A tyrosine stands midway along one face of the target, a bacterial toxin, with small nonpolar side chains and many acidic ones around it. The binder is an 85-residue minibinder that lays its third and fourth helices against this largely helical surface.

Target sequence: MSPPAYRLTKAAEDDLARLYEWGIDHFGAEAADIYYDRMITRLESIAEEPMLWQSVDHIRPGYRRSVLKAHSIYYQIAAEHVLIVRILSRENPATSLPDAD

Starting binder sequence: MKALNALKKELRNEKEVSDIISKYSLATSRKVMIKMVHSLKKKVKELVKTGLVTDEDKEELKELVHARTKVMVRLKIAVFNSENQ

Structure prediction before any mutation:
Amino acid sequence: MSPPAYRLTKAAEDDLARLYEWGIDHFGAEAADIYYDRMITRLESIAEEPMLWQSVDHIRPGYRRSVLKAHSIYYQIAAEHVLIVRILSRENPATSLPDAD
Amino acid sequence: MKALNALKKELRNEKEVSDIISKYSLATSRKVMIKMVHSLKKKVKELVKTGLVTDEDKEELKELVHARTKVMVRLKIAVFNSENQ
Repeated sequence: MSPPAYRLTKAAEDDLARLYEWGIDHFGAEAADIYYDRMITRLESIAEEPMLWQSVDHIRPGYRRSVLKAHSIYYQIAAEHVLIVRILSRENPATSLPDAD
Repeated sequence: MKALNALKKELRNEKEVSDIISKYSLATSRKVMIKMVHSLKKKVKELVKTGLVTDEDKEELKELVHARTKVMVRLKIAVFNSENQ
């Protein structure tokens, strides 16, 4: 077995679970499941072509961002894999602002 | 209160989760688990609407639902990683 092409931080796993729960609450289980599948497919695409998506060094040095609908996927390219660090709502400005105060 | 304790017991039923995972394929298990999570979330909302649960109990119920959802997330990620290498 080859090593995985990407890995998620504990925070990113929690982000995925929150995304799933939010989707169930607002759109129902079927729609949430479809969106989750699209998210997983995007993570695979990021792992295959990690340089395709935008560098966001101005937000946080060493990070790249891939946008899927209502969410931004923040990741880093590590030596043996792509590390998915956070998956955040695009409407959550506290984590995407340069000034955290 | 009986309704609160019954729901917590249902949410903590790890044997039910392991039985689903061992019985079905990963794809089927995920679909079964998402329907279960949806049903449990609805039960939590109904109980909270009664006004008979404390904020502490409300937070505990949310954490229990979240834990169940993470099992589903981890199953999908694990299979995906093993199949894409």

Every structure and every verdict on binding here comes from computation, not from experiment. Each design is made from the incumbent, the best design so far, and its changes are carried forward only if it outranks that incumbent. Changes always refer to binder positions.

## Design 1: K41R/H66Y/K76W

The combination K41R/H66Y/K76W is predicted to weaken binding. In the starting binder, Lys41 and Lys76 form salt bridges with target Asp25 and Asp37, respectively, while His66 hydrogen-bonds to target Glu21. Bulkier replacements may disturb these polar pairings, but the model cannot place the variant with confidence, and no one change can be blamed.

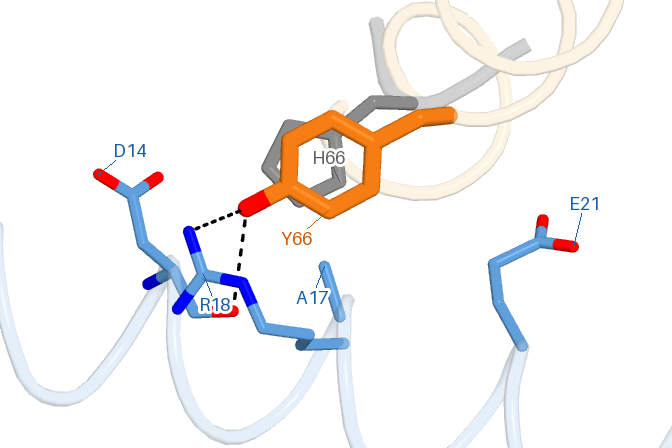
H66Y is shown with the old side chain in gray, the new one in orange, and target Asp14, Ala17, Arg18 and Glu21 in blue. Each close-up shows one of several predicted models, with close polar atoms joined by dashes; only those that persist from model to model count as bonds in the text.

## Design 2: K41E/R74D/N81Y

With K41E/R74D/N81Y, the design ranks worse. Binder Lys41 and Arg74 originally pair with target Asp25 and Glu13, and binder Asn81 rests against target Pro4. No reliable complex emerges for the variant. Reversing both charges would set acid against acid, a plausible penalty, although the new tyrosine may also contribute.

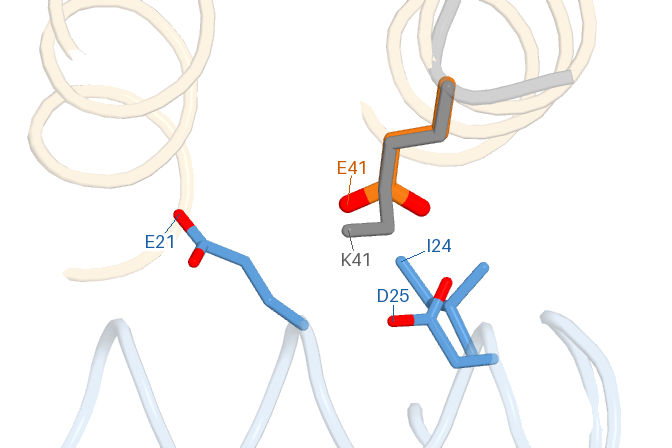
K41E is laid onto the earlier design's pose beside target Glu21, Ile24 and Asp25.

## Design 3: K45E/H66K/T69V

The K45E/H66K/T69V variant is expected to be a weaker binder. Binder His66 and Thr69, about a turn apart on helix 4, both hydrogen-bond to target Glu21, whereas binder Lys45 only grazes target Asp25. Valine resembles threonine in shape but lacks its hydroxyl. Poorer bonding to Glu21 is a reasonable inference, though the new arrangement is uncertain.

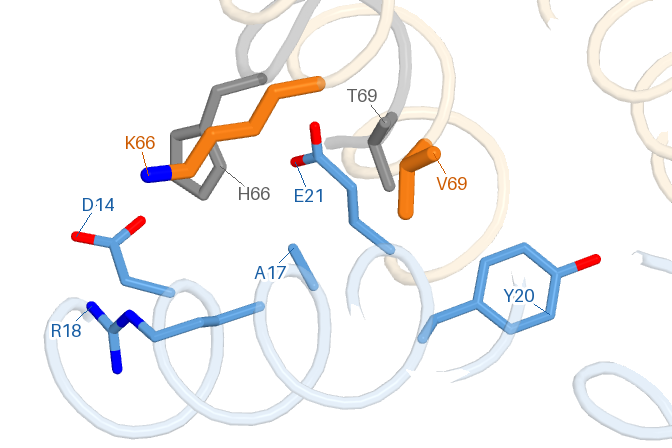
H66K and T69V appear with target Asp14, Ala17, Arg18, Tyr20 and Glu21.

## Design 4: H38F/K70F/F80M

After H38F/K70F/F80M, the modelled interaction gets weaker. The changes span the interface: binder His38 lies against target Ile24 and Ala29, Lys70 pairs with target Asp14, and Phe80 meets target Tyr6 and Glu44. Without a trustworthy structure for the variant, their effects cannot be separated. The starting binder remains the incumbent.

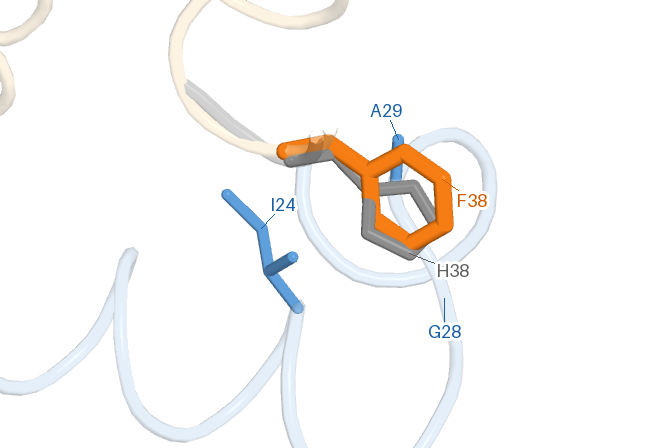
H38F is superimposed on the earlier design's pose near target Ile24, Gly28 and Ala29.

## Design 5: K70I

On its own, K70I is predicted to strengthen binding. This helix 4 position gives up its salt bridge with target Asp14 and instead packs against target Glu13 and Ala17. An exposed salt bridge is often worth little because water competes for both charges, so covering the alanine with a compact nonpolar group may be a good trade. This design becomes the incumbent.

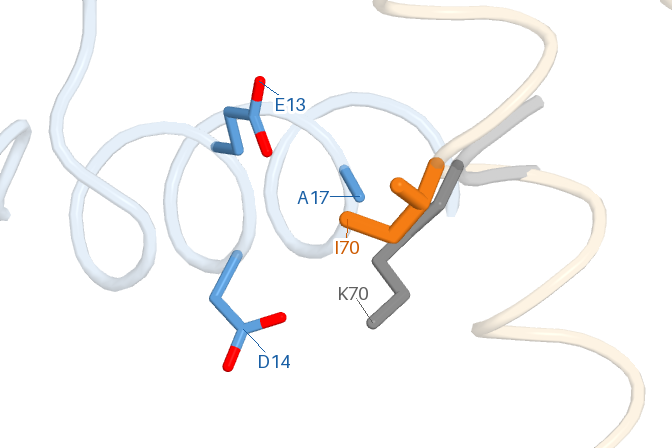
K70I is shown beside target Glu13, Asp14 and Ala17.

## Design 6: H66K

H66K leaves the design far less likely to bind, by the model. The incumbent's His66 nestles among target Asp14, Ala17 and Glu21 and hydrogen-bonds to both acids. The lysine variant finds no convincing placement. A positive charge might seem well suited here, but a flexible amine apparently cannot stand in for a ring that holds its nitrogens at a fixed spacing.

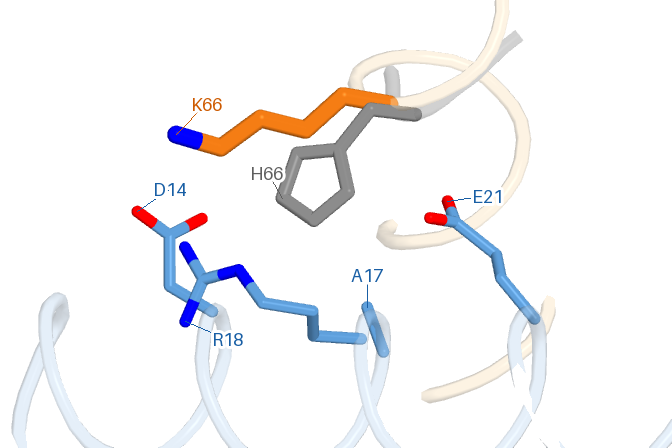
H66K is overlaid on the earlier design's pose with target Asp14, Ala17, Arg18 and Glu21.

## Design 7: I70M

The I70M design ranks worse than the incumbent. Methionine keeps the contacts that isoleucine makes with target Glu13 and Ala17 and also reaches Asp14, so the contacts alone do not explain the result. One possibility is that its more flexible chain costs more to hold in place.

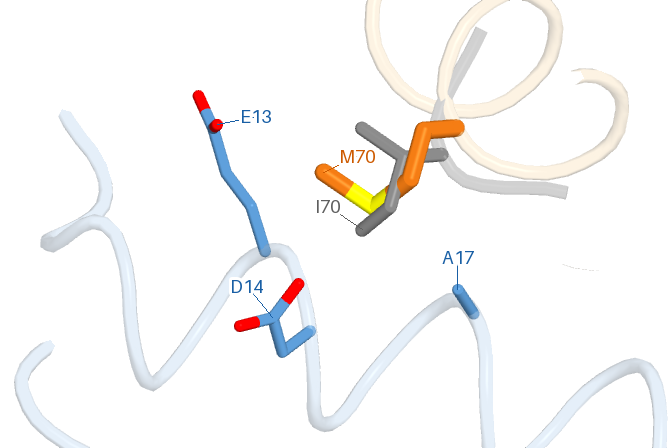
I70M appears next to target Glu13, Asp14 and Ala17.

## Design 8: H66M

H66M is predicted to weaken binding greatly. Methionine is roughly as large as histidine but cannot donate hydrogen bonds to target Asp14 and Glu21. The model leaves the variant's docking unresolved, yet the outcome suggests that filling this space is not enough.

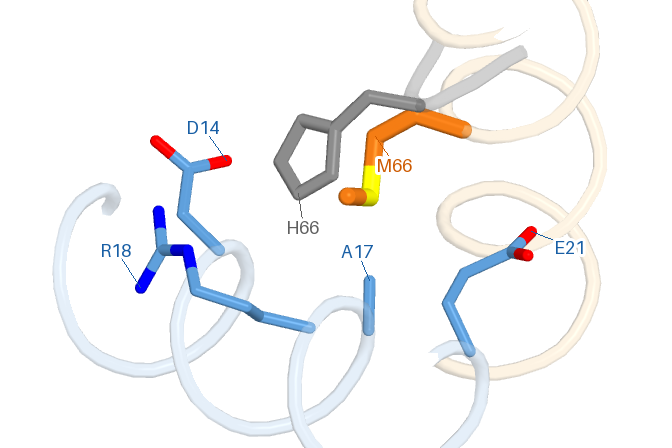
H66M is drawn with target Asp14, Ala17, Arg18 and Glu21.

## Design 9: R30E/H66N/R74P

With R30E/H66N/R74P, the modelled interaction gets much weaker. The changes remove binder Arg30's salt bridge to target Asp33, Arg74's to target Glu13, and the His66 ring. Proline also lacks the backbone amide hydrogen that a helix uses, so it may distort helix 4. No dependable complex is predicted, and the loss cannot be apportioned.

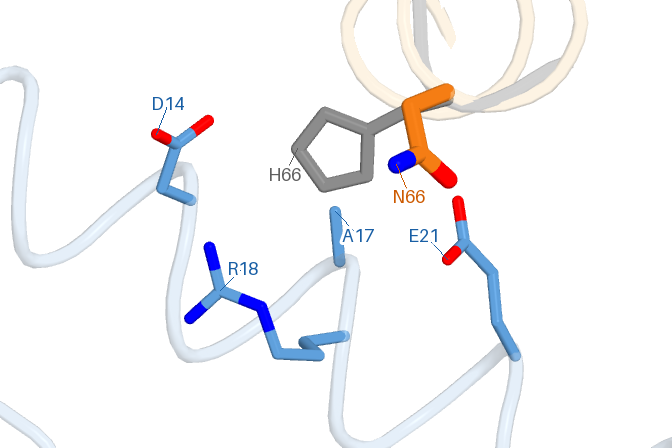
H66N is placed on the earlier design's pose among target Asp14, Ala17, Arg18 and Glu21.

## Design 10: K41G

K41G is expected to give a weaker binder. From helix 3, Lys41 runs along target Glu21 and Ile24 and ends in a salt bridge with Asp25, whereas glycine makes no lasting contact. Binder Val37 now touches target Tyr20, and binder His66 gains a backbone hydrogen bond with Glu21, but these apparently fail to compensate.

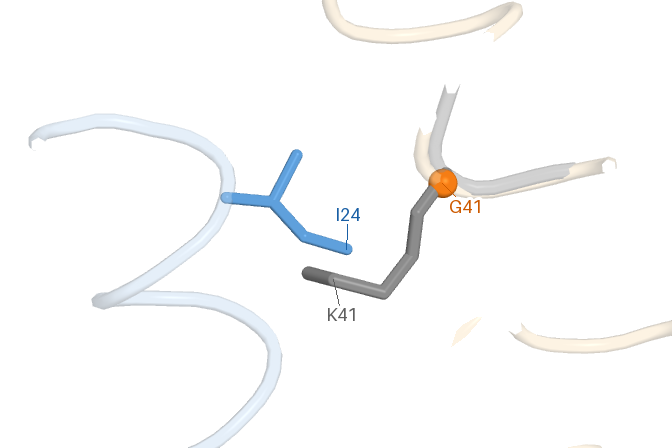
K41G is shown near target Ile24, with the old binder laid onto the new pose.

## Design 11: R74Y

By the model, R74Y makes the design less likely to bind. Binder Arg74 both lies against target Glu13 and forms a salt bridge with it. Tyrosine offers bulk and a hydroxyl but no positive charge. That is a likely cause, although the variant's position on the target is in doubt.

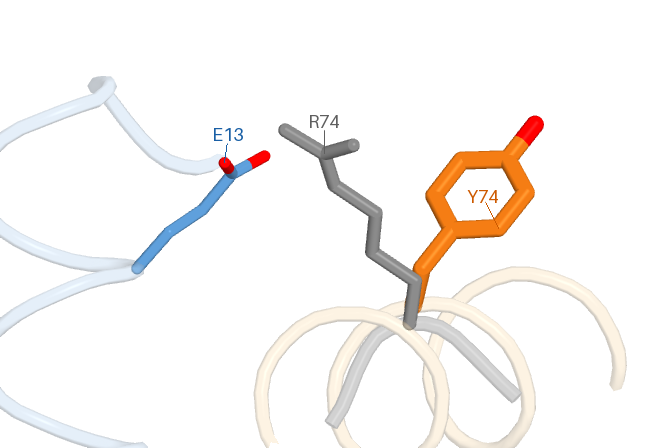
R74Y is shown with target Glu13.

## Design 12: I70R

I70R is predicted to weaken binding. Where isoleucine sits against target Glu13 and Ala17, arginine only brushes Asp14 and Ala17 and forms no salt bridge. Nearby acids do not guarantee a basic side chain a partner, and close packing seems to matter more at this position.

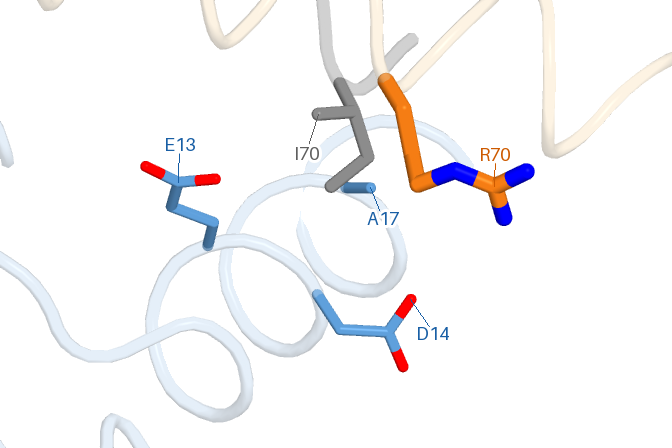
I70R is drawn beside target Glu13, Asp14 and Ala17.

## Design 13: R74H

The R74H variant ranks worse. Histidine still touches target Glu13, but a hydrogen bond replaces arginine's salt bridge. Since histidine is mostly uncharged at neutral pH, this result and the tyrosine variant together suggest that binder position 74 benefits from a full positive charge.

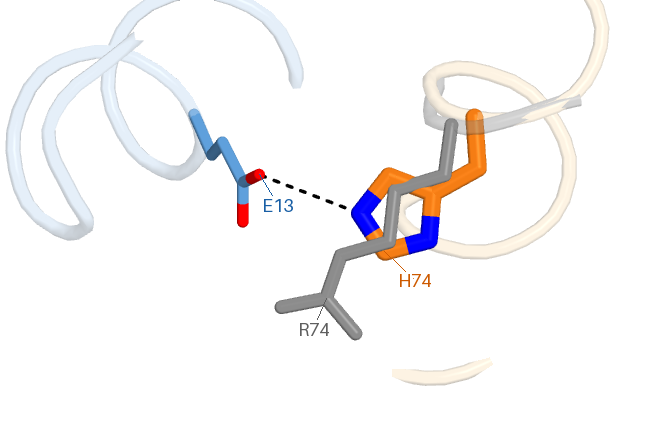
R74H appears alongside target Glu13.

## Design 14: V65H

The modelled interaction gets weaker with V65H. Valine, on helix 4, scarcely reaches target Glu21, while histidine packs against it and forms a hydrogen bond. Binder Val37 also meets target Tyr20, and binder His66 adds a backbone hydrogen bond with Glu21, but binder Val73 loses its contact with target Ala17. That loss may outweigh the gains, though the contacts give no clear answer. The K70I design remains the incumbent.

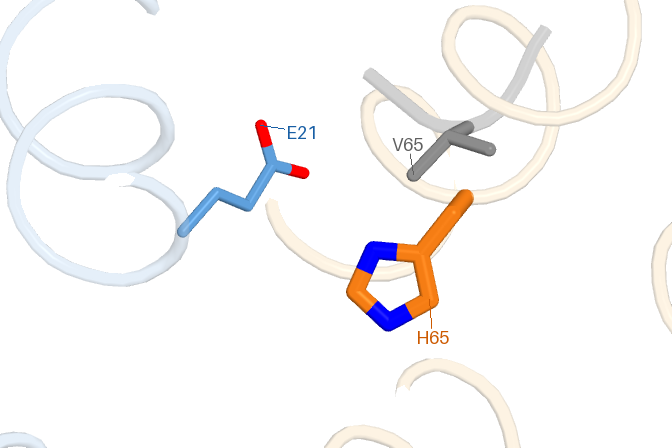
V65H is shown next to target Glu21.

## Design 15: I34R/I70K/F80K

The I34R/I70K/F80K design is expected to be a stronger binder. On helix 3, Ile34 only skims target Tyr20 and Asp33, whereas Arg34 forms a salt bridge with Asp33. The restored Lys70 exchanges isoleucine's packing for faint contact with target Asp14 and Ala17. Binder Lys80 keeps phenylalanine's contact with target Ile40 but not with Glu44, and binder His66 now also touches target Arg18.

The new salt bridge is an attractive explanation, but no variant isolates it. All three changes pass into the new incumbent.

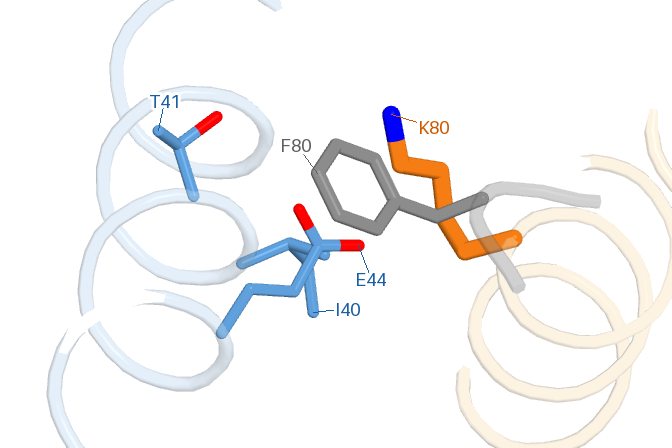
F80K is drawn with target Ile40, Thr41 and Glu44.

## Design 16: H66Y

H66Y ranks far worse. The incumbent's histidine fits among target Asp14, Ala17, Arg18 and Glu21, hydrogen-bonding to both acids, and the tyrosine variant cannot be docked with any certainty. Lysine, methionine and tyrosine have each fared badly here as single changes, which suggests that histidine's compact shape and bonding geometry are needed together.

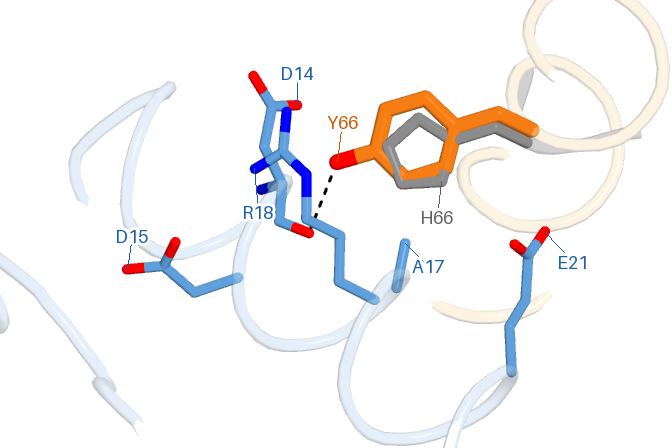
H66Y appears with target Asp14, Asp15, Ala17, Arg18 and Glu21.

## Design 17: R30E

R30E is predicted to strengthen binding greatly. In the incumbent, Arg30 on helix 3 no longer holds any steady contact, and glutamate merely grazes target Tyr36. The larger shifts occur elsewhere. Binder Arg34 gains packing against Tyr36 and a salt bridge with target Asp37, and binder Ile77 reaches target Tyr6, although binder Thr69 loses touch with target Tyr20.

Positions 30 and 34 lie one turn apart, so replacing a repelling arginine with an acid may help position Arg34. Design 9 also contains R30E, but it lacks Arg34 and alters His66 and Arg74. This time the change is kept.

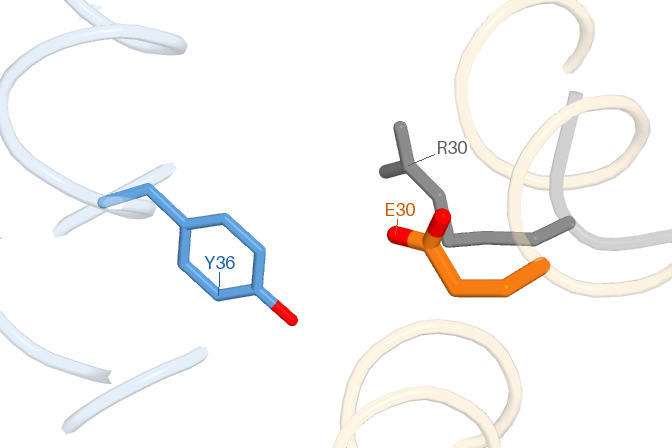
R30E is shown near target Tyr36.

## Design 18: K41N/K70N/N81Y

With K41N/K70N/N81Y, the design is much less likely to bind, by the model. Asparagine cannot reproduce binder Lys41's salt bridge to target Asp25, and tyrosine removes the Asn81 amide that hydrogen-bonds to the backbone of target Tyr6. Binder Lys70 has little contact to lose. The variant has no well-defined bound arrangement, so each change's share is unknown, and none is retained.

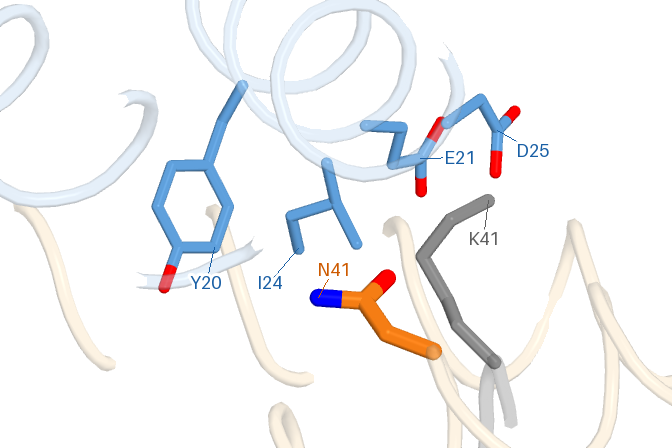
K41N is laid onto the earlier design's pose beside target Tyr20, Glu21, Ile24 and Asp25.

## What the target asks of a binder

Design 17 is the best overall. It differs from the start by R30E/I34R/F80K, ranks far better, and has a confidently predicted interface.

Final binder sequence: MKALNALKKELRNEKEVSDIISKYSLATSEKVMRKMVHSLKKKVKELVKTGLVTDEDKEELKELVHARTKVMVRLKIAVKNSENQ

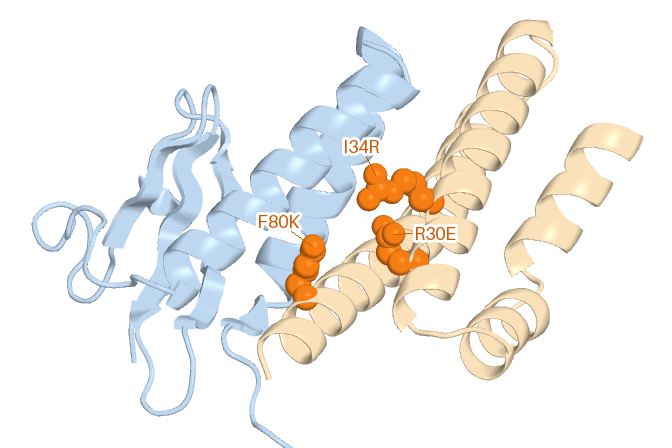
The whole final complex shows the target in pale blue and the binder in pale orange, with side chains that differ from the start as orange spheres.

The predictions favor a polar anchor on binder helix 4: histidine at 66 between target Asp14 and Glu21, with Thr69 also bonding to Glu21. Beside it runs a nonpolar strip, where binder Val37, Met72, Val73 and Ile77 cover target Tyr20, Tyr36, Leu16, Ala17, Leu8 and Tyr6. Binder His38 hydrogen-bonds to target Tyr20 and Asp33, and binder Asn81 to the backbone of Tyr6. Apart from His66, none of these binder residues is tested alone, so their roles rest mainly on the modelled structure.

Around this core, the model prefers long basic side chains that reach an acid: binder Lys41 to target Asp25, Arg74 to Glu13 and, on less direct evidence, Lys76 to Asp37 and Arg34 to Asp33 and Asp37. With Arg34 present, glutamate is favored over arginine at binder position 30. Isoleucine fares best in single comparisons at 70, although the best design carries lysine there.

The predictions argue against replacing His66, removing the positive charge at 41 or 74, and putting histidine at 65. They also discourage adding positive charge merely because the target is acidic, since a basic side chain appears most useful where it can reach a partner.